# Changing a minibinder against a NifU N-terminal domain protein

The target is the NIF system FeS cluster assembly NifU N-terminal domain-containing protein from Katanobacteria.

Target sequence: MTDTLYKDEFLFHYKNQHNNKSLKIKSHVGKDVNSSCGDEISIELEVKDGIIKDVGYSSSGCIISTGAISILSDFIIGKNLDFVDKLNEDEYIKLLGIDLTFARRKCALVGFTALKNSLNKNEKK

Starting minibinder: SRRRRRRWELLADIFEDIVDPRDFMELAELAAELIRDDIEDDDERELYNLIREIIEREDYSEEEKERLKRLFRRIRERLRN

The predicted pose of the binder on its target:
């Protein structure tokens, strides 16, 4: 059940920004900032019975971070929280369907880190 | 084909809207990867060569940006017919 996007679907996601919205019901919230370049992503989840019912995010960043969070947000709707919690960086990068240089990999990870932070909401520090 | 036309149309549309030089350079690198194996005519070859020159220099002029946009527009129109 591995879904790899066509390379040109990344451009579509960058253009259309799927799920760039606020949720009324948000059970999980996460954020990440890359202070070096000013990229910032906040993500919200509505979770019921361990299943992600809806996703919303806000994003200010580069082309890579913007397209990546749109893809990720679409992918995780309907997924079990345990599945998403076990999703690692390499699996996520493969999902994007584009070749990333090492430097651009950091941009793609801002939204992924925001998502992971949303899953750790009971931790203090 | 339909996927080929959509790819070239998306690239053309995105390049029209790019203002930030960093975003332009990122898009140029992505575009080169997406079209490298999808070149079918002289305009597409010329566009790819221009993108490669920009990537190698890590810089571009406004004249090069406008030429790139004109080539994309020409390719998009040809693929619609």
């Amino acid at each position: 059940m591995t879904d790899t996007l066509y390379k040109d679907e990344f451009l579509f996601h960058y253009k259309n920004q799927h799920n760039n919205k606020s949720l009324k019901i948000k059970s999980h919230v996460g954020k990440d900032v890359n202070s070096s370049c000013g990229d910032e992503i906040s993500i919200e989840l509505e979770v019921k019975d361990g299943i992600i019912k809806d996703v919303g995010y806000s994003s200010s960043g580069c082309i890579i971070s913007t397209g990546a969070i749109s893809i990720l947000s679409d992918f995780i709707i309907g997924k079990n929280l345990d599945f998403v919690d076990k999703l690692n960086e390499d699996e996520y990068i493969k999902l994007l369907g584009i070749d990333l240089t090492f430097a651009r990999r950091k941009c793609a990870l801002v939204g992924f880190t925001a998502l992971k932070n949303s899953l750790n909401k009971n931790e203090k520090k | 084909s339909r996927r080929r036309r959509r790819r070239w149309e998306l690239l053309a549309d995105i390049f029209e809207d790019i203002v930030d030089p960093r975003d332009f350079m990122e898009l140029a690198e992505l575009a080169a990867e997406l079209i490298r194996d999808d070149i079918e005519d002289d305009d597409e070859r010329e566009l790819y060569n221009l993108i490669r020159e920009i990537i190698e220099r890590e810089d571009y002029s406004e004249e090069e940006k406008e030429r790139l946009k004109r080539l994309f527009r020409r390719i998009r129109e040809r693929l619609r017919n």

All structures and binding effects here are computed predictions, not measurements.

## Round 1: E26Q

E26Q, in the binder's second helix, is computed to be favorable. The glutamate only grazes target C62, I63, I64 and R104. Glutamine nestles against C62, I64 and R104 and hydrogen-bonds to the backbone of I63 and I64, plausibly because a neutral amide is easier to bury than a charge. Binder L27 also gains contact with target I63, and binder E33 with target K7. This becomes the running best.

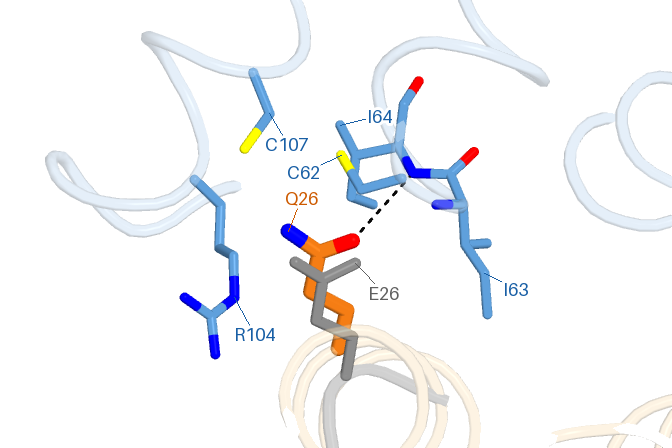
E26Q near target C62, I63, I64, R104 and C107, with the old side chain gray, the new one orange and target residues blue. These views use one predicted model apiece and draw its polar contacts as dashes; the text counts only contacts that most of the models share.

## Round 2: E33Q

Further along that helix, E33Q is also computed to be favorable. The glutamate forms a salt bridge with target K7 but sits close to the negative D99. Glutamine gives up the bridge and hydrogen-bonds to D99's backbone, probably relieving repulsion too. Although binder L10 loses contact with target L11, the change is kept.

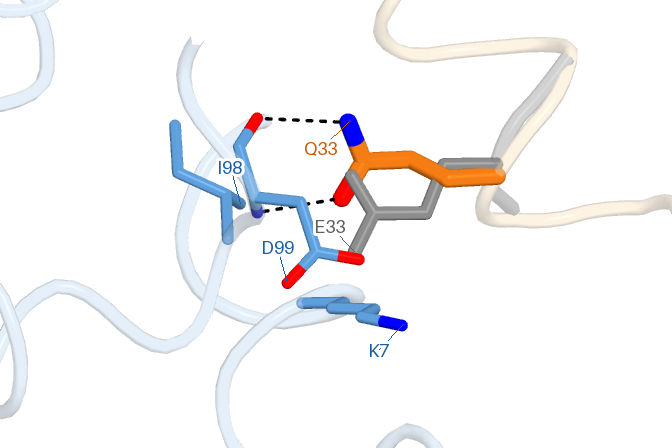
E33Q beside target K7, I98 and D99.

## Round 3: L10V+E40R

Together, L10V+E40R are computed to be favorable, and both carry forward. In the first helix, leucine merely brushes target L11 and F12, whereas the shorter valine fits against both and K15. Binder L30 gains contact with target L11 while I14 loses it, and binder R3 drops its salt bridge to target D8. Loop position 40 has no lasting target contact either way. Valine's fit is a tempting explanation, but neither change is tested alone.

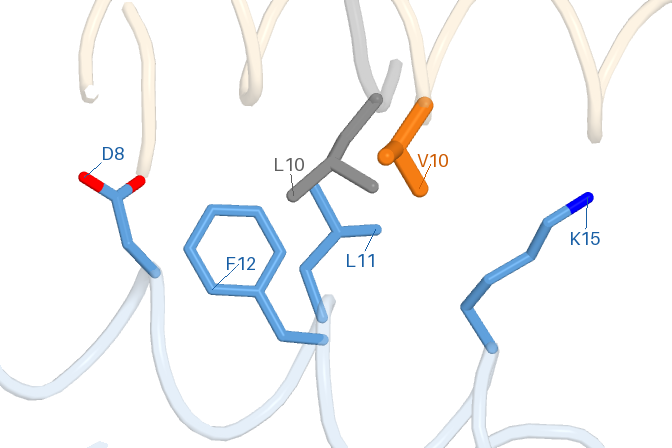
L10V with target D8, L11, F12 and K15.

## Round 4: R3Y+V10K

R3Y+V10K, both in the first helix, is computed to be strongly unfavorable. Binder R3 lies against target D8 and salt-bridges to E9; tyrosine does neither. Lysine at 10 retains only target L11, losing F12 and K15. Removing a charge pair and placing a charge on an oily patch could each be costly.

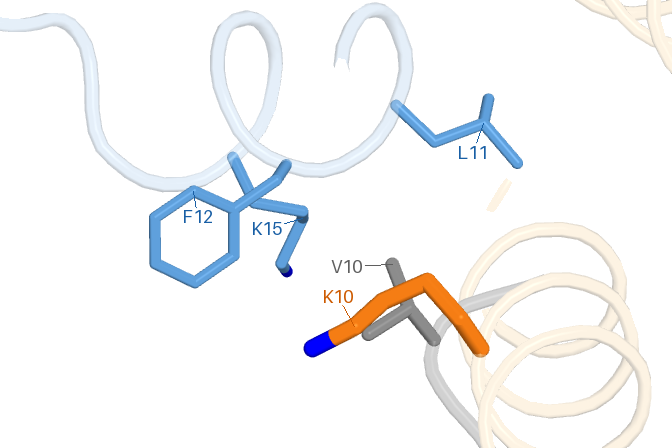
V10K facing target L11, F12 and K15.

## Round 5: L34P

A strongly unfavorable effect is computed for L34P. The binder's leucine rests against target K7, D8 and L11, but with proline no reliable binding arrangement emerges. Proline lacks both leucine's reach and a backbone NH, so it probably disrupts the second helix as well as these contacts.

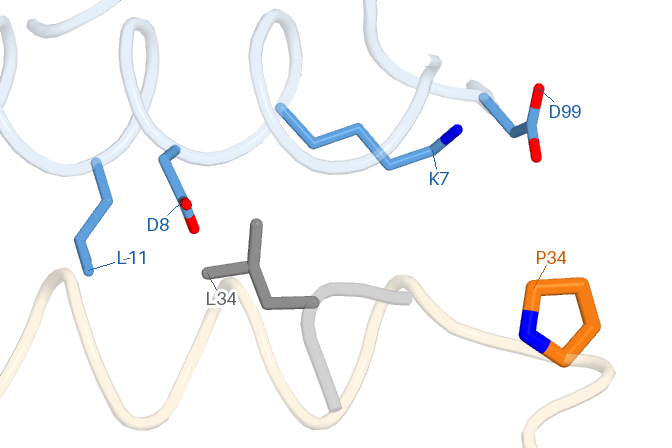
L34P laid onto the earlier design's pose, with target K7, D8, L11 and D99.

## Round 6: Q33M

Q33M is computed to be unfavorable. Methionine touches target I98 and D99 but forfeits glutamine's contact with K7 and hydrogen bond to D99's backbone. Binder L34 also loses target D8. The site seems to prefer a neutral hydrogen-bonding group to a hydrophobic one.

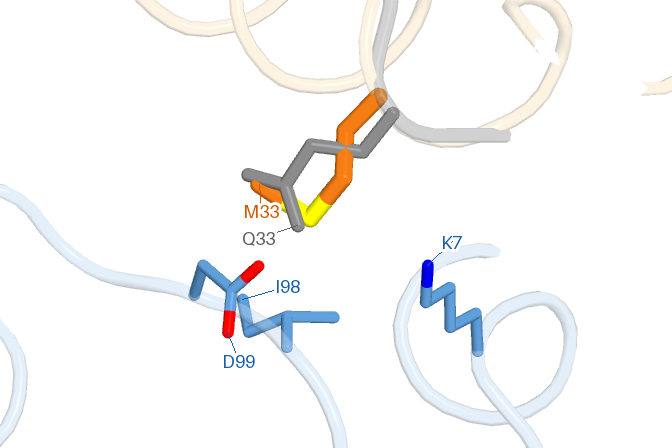
Q33M next to target K7, I98 and D99.

## Round 7: E77D

In the fourth helix, E77D is computed to be unfavorable. Neither residue has a stable target contact, so the interface offers no explanation. Aspartate's weaker preference for helices may matter.

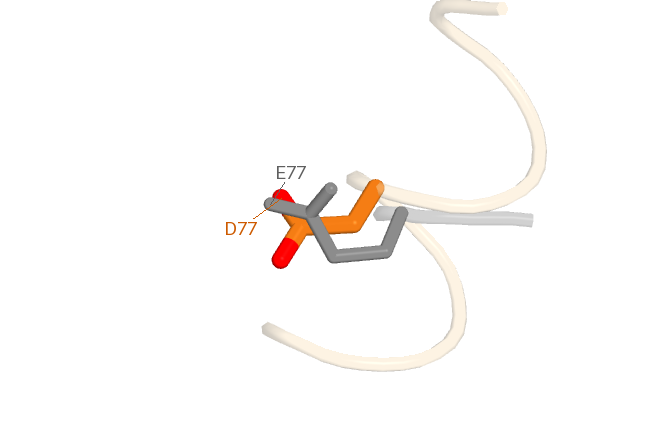
E77D, with no target residue close enough to draw.

## Round 8: L34P+I51L

The pair L34P+I51L is computed to be highly unfavorable. The binder shifts, and proline only skims target K7 where leucine meets K7, D8 and L11. Binder R3 loses target D8, and V10 loses target K15. Position 51, in the third helix, stays off the interface. Given round 5, proline is the likely cause.

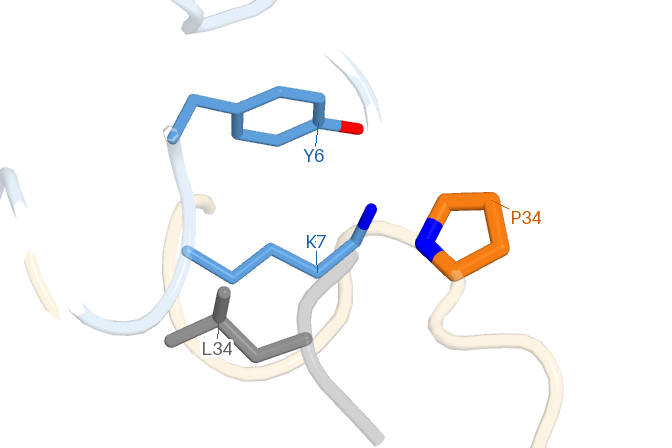
L34P near target Y6 and K7, with the old binder laid onto the new pose.

## Round 9: E53R

Reversing a third-helix charge with E53R is computed to be unfavorable. Neither side chain engages the target consistently, so contacts do not account for the result.

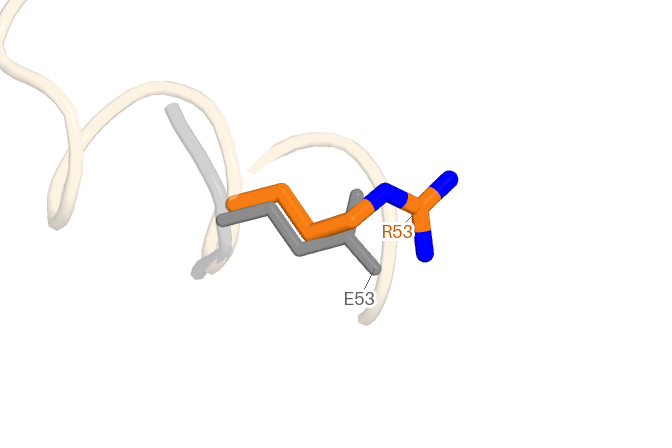
E53R, with no target residue in drawing range.

## Round 10: L79V

L79V is computed to be roughly neutral. This fourth-helix position has no persistent target contact with either side chain, and the running best keeps leucine.

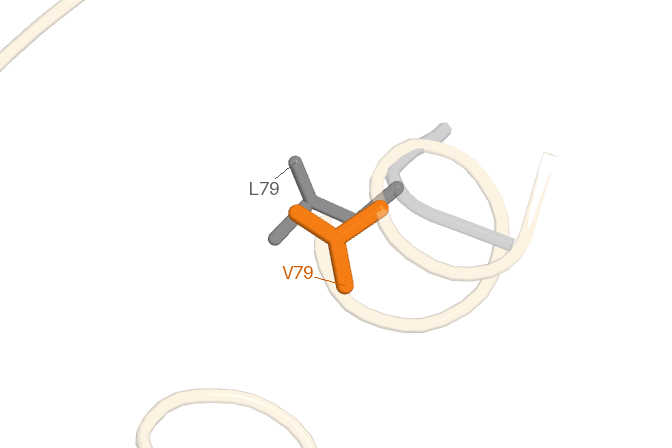
L79V, with no target residue near enough to show.

## Round 11: L47V

For L47V, in the third helix, the computed effect is unfavorable. Neither residue holds a target contact. Elsewhere, binder R3 and D13 gain salt bridges to target D8 and K15, while binder L30 loses target L11. Valine may alter how the helices fit together, indirectly disturbing the interface.

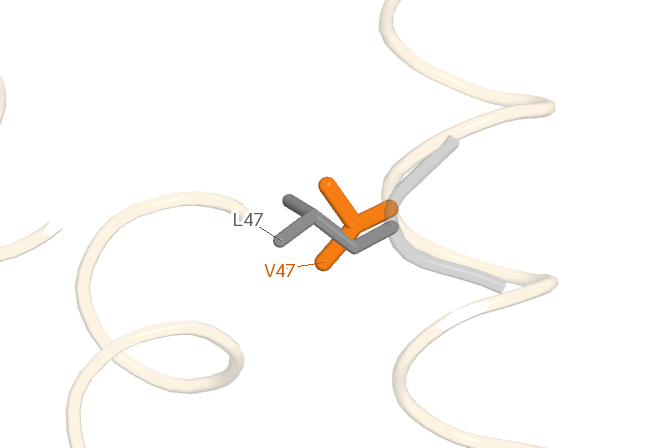
L47V, with no target residue close enough to appear.

## Round 12: D23V

D23V, in the second helix, is computed to be very unfavorable. Valine still touches target I63 but cannot reproduce aspartate's hydrogen bond to its backbone. Binder Q26 also loses its contact and hydrogen bond with target I64, and L34 loses target D8. D23 appears to help hold the helix against this part of the target.

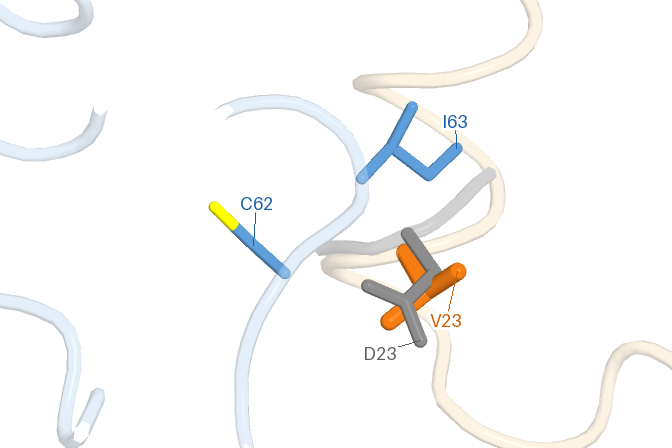
D23V beside target C62 and I63.

## Round 13: L34P+L79V

Combining L34P+L79V is computed to be strongly unfavorable. No dependable pose remains to replace leucine's contacts with target K7, D8 and L11. L79V alone makes little difference, which again points to proline.

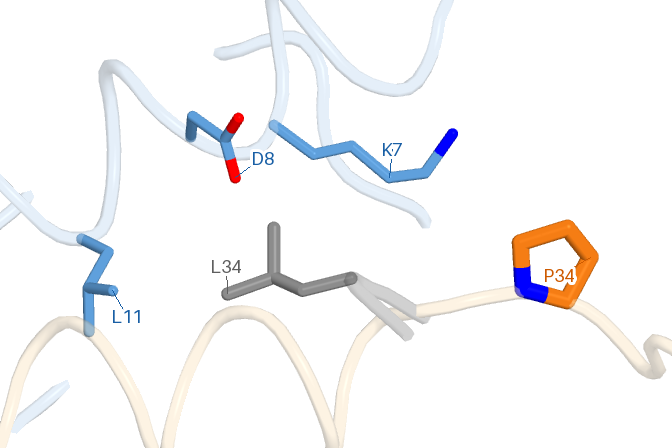
L34P laid onto the earlier design's pose, with target K7, D8 and L11.

## Round 14: R2P+I18V

R2P+I18V is computed to be about neutral and is not kept. Position 2, at the start of the first helix, has no regular target contact before or after. Shortening loop residue 18 removes only a glancing touch with target I63.

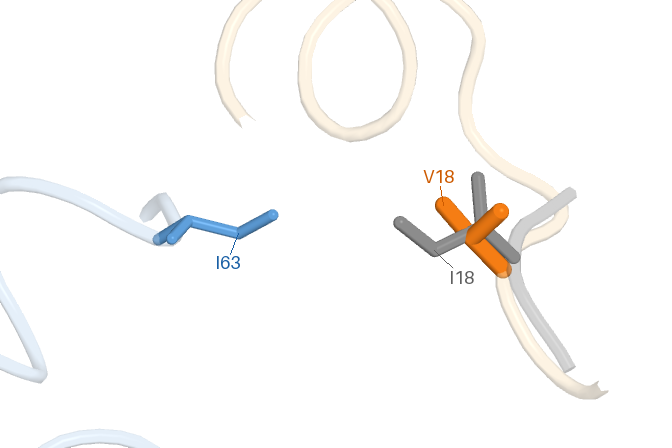
I18V near target I63.

## Round 15: Q26E

Restoring glutamate with Q26E is computed to be unfavorable. This time it makes both backbone hydrogen bonds to target I63 and I64 and adds a salt bridge to R104, so those bonds alone cannot explain glutamine's advantage. Its close fit moves from I64 to I63, binder R22 sits near the like-charged target R104, and binder L30 loses target L11. As in round 1, burying a charge may cost more than it returns.

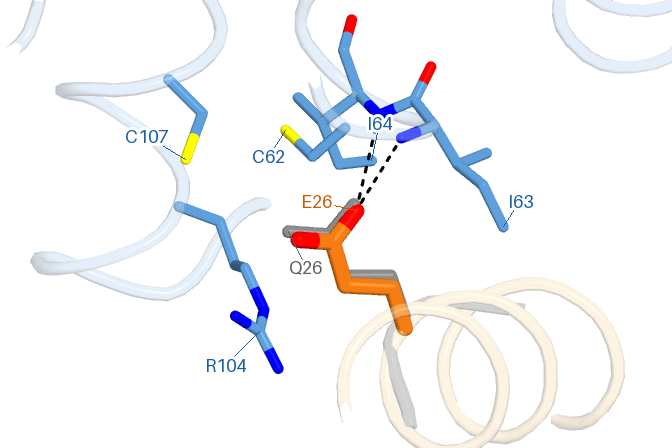
Q26E among target C62, I63, I64, R104 and C107.

## Round 16: L27V

L27V, in the second helix, is computed to be unfavorable. Both residues contact target I63, so the reason is unclear. The shorter, branched valine may fit less snugly or suit the helix less well.

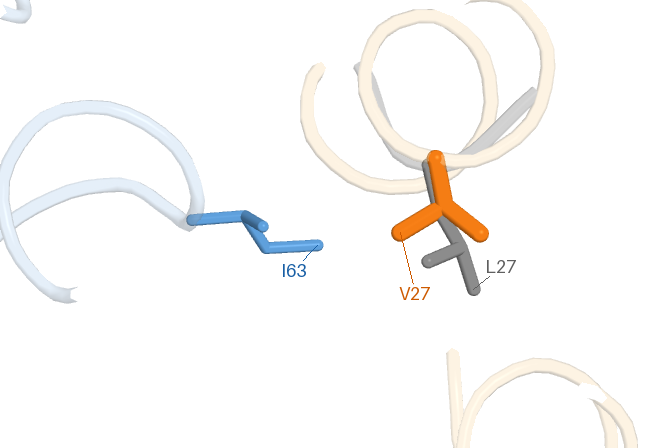
L27V against target I63.

## The best design

The best design comes from round 3 and carries L10V+E26Q+E33Q+E40R. It is computed to be far more favorable than the start, with a confidently predicted interface.

Final sequence: SRRRRRRWEVLADIFEDIVDPRDFMQLAELAAQLIRDDIRDDDERELYNLIREIIEREDYSEEEKERLKRLFRRIRERLRN

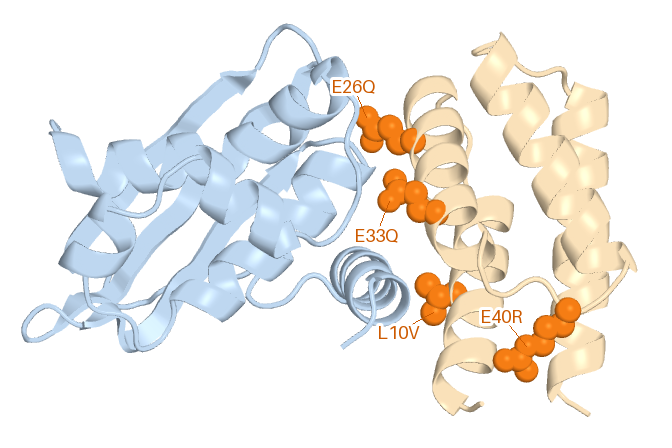
The final complex, with the target pale blue, the binder pale orange and side chains that differ from the start as orange spheres.

## What this target wants

The predictions favor a hydrophobic center supplied by the binder's first two helices. Binder V10, L11, L30 and L34 surround target L11, with V10 also reaching target F12 and L30 reaching F10 and I98. Binder I14 meets target Y14, and at 27 leucine is preferred to valine against target I63.

Beside that center, they favor polar side chains that hydrogen-bond to the target's backbone: aspartate at 23 for I63, glutamine at 26 for I63 and I64, and glutamine at 33 for D99. At 26 and 33, glutamine outdoes glutamate even when glutamate forms a salt bridge. Modelled charge pairs line the edges: binder R3, R7, R22 and E29 with target E9, D8, D39 and R104, respectively, though none is tested alone.

The predictions argue against proline at 34, valine at 23, methionine at 33 and the R3Y+V10K combination. They also advise caution away from the interface, where L47V, E53R and E77D are each computed to be unfavorable.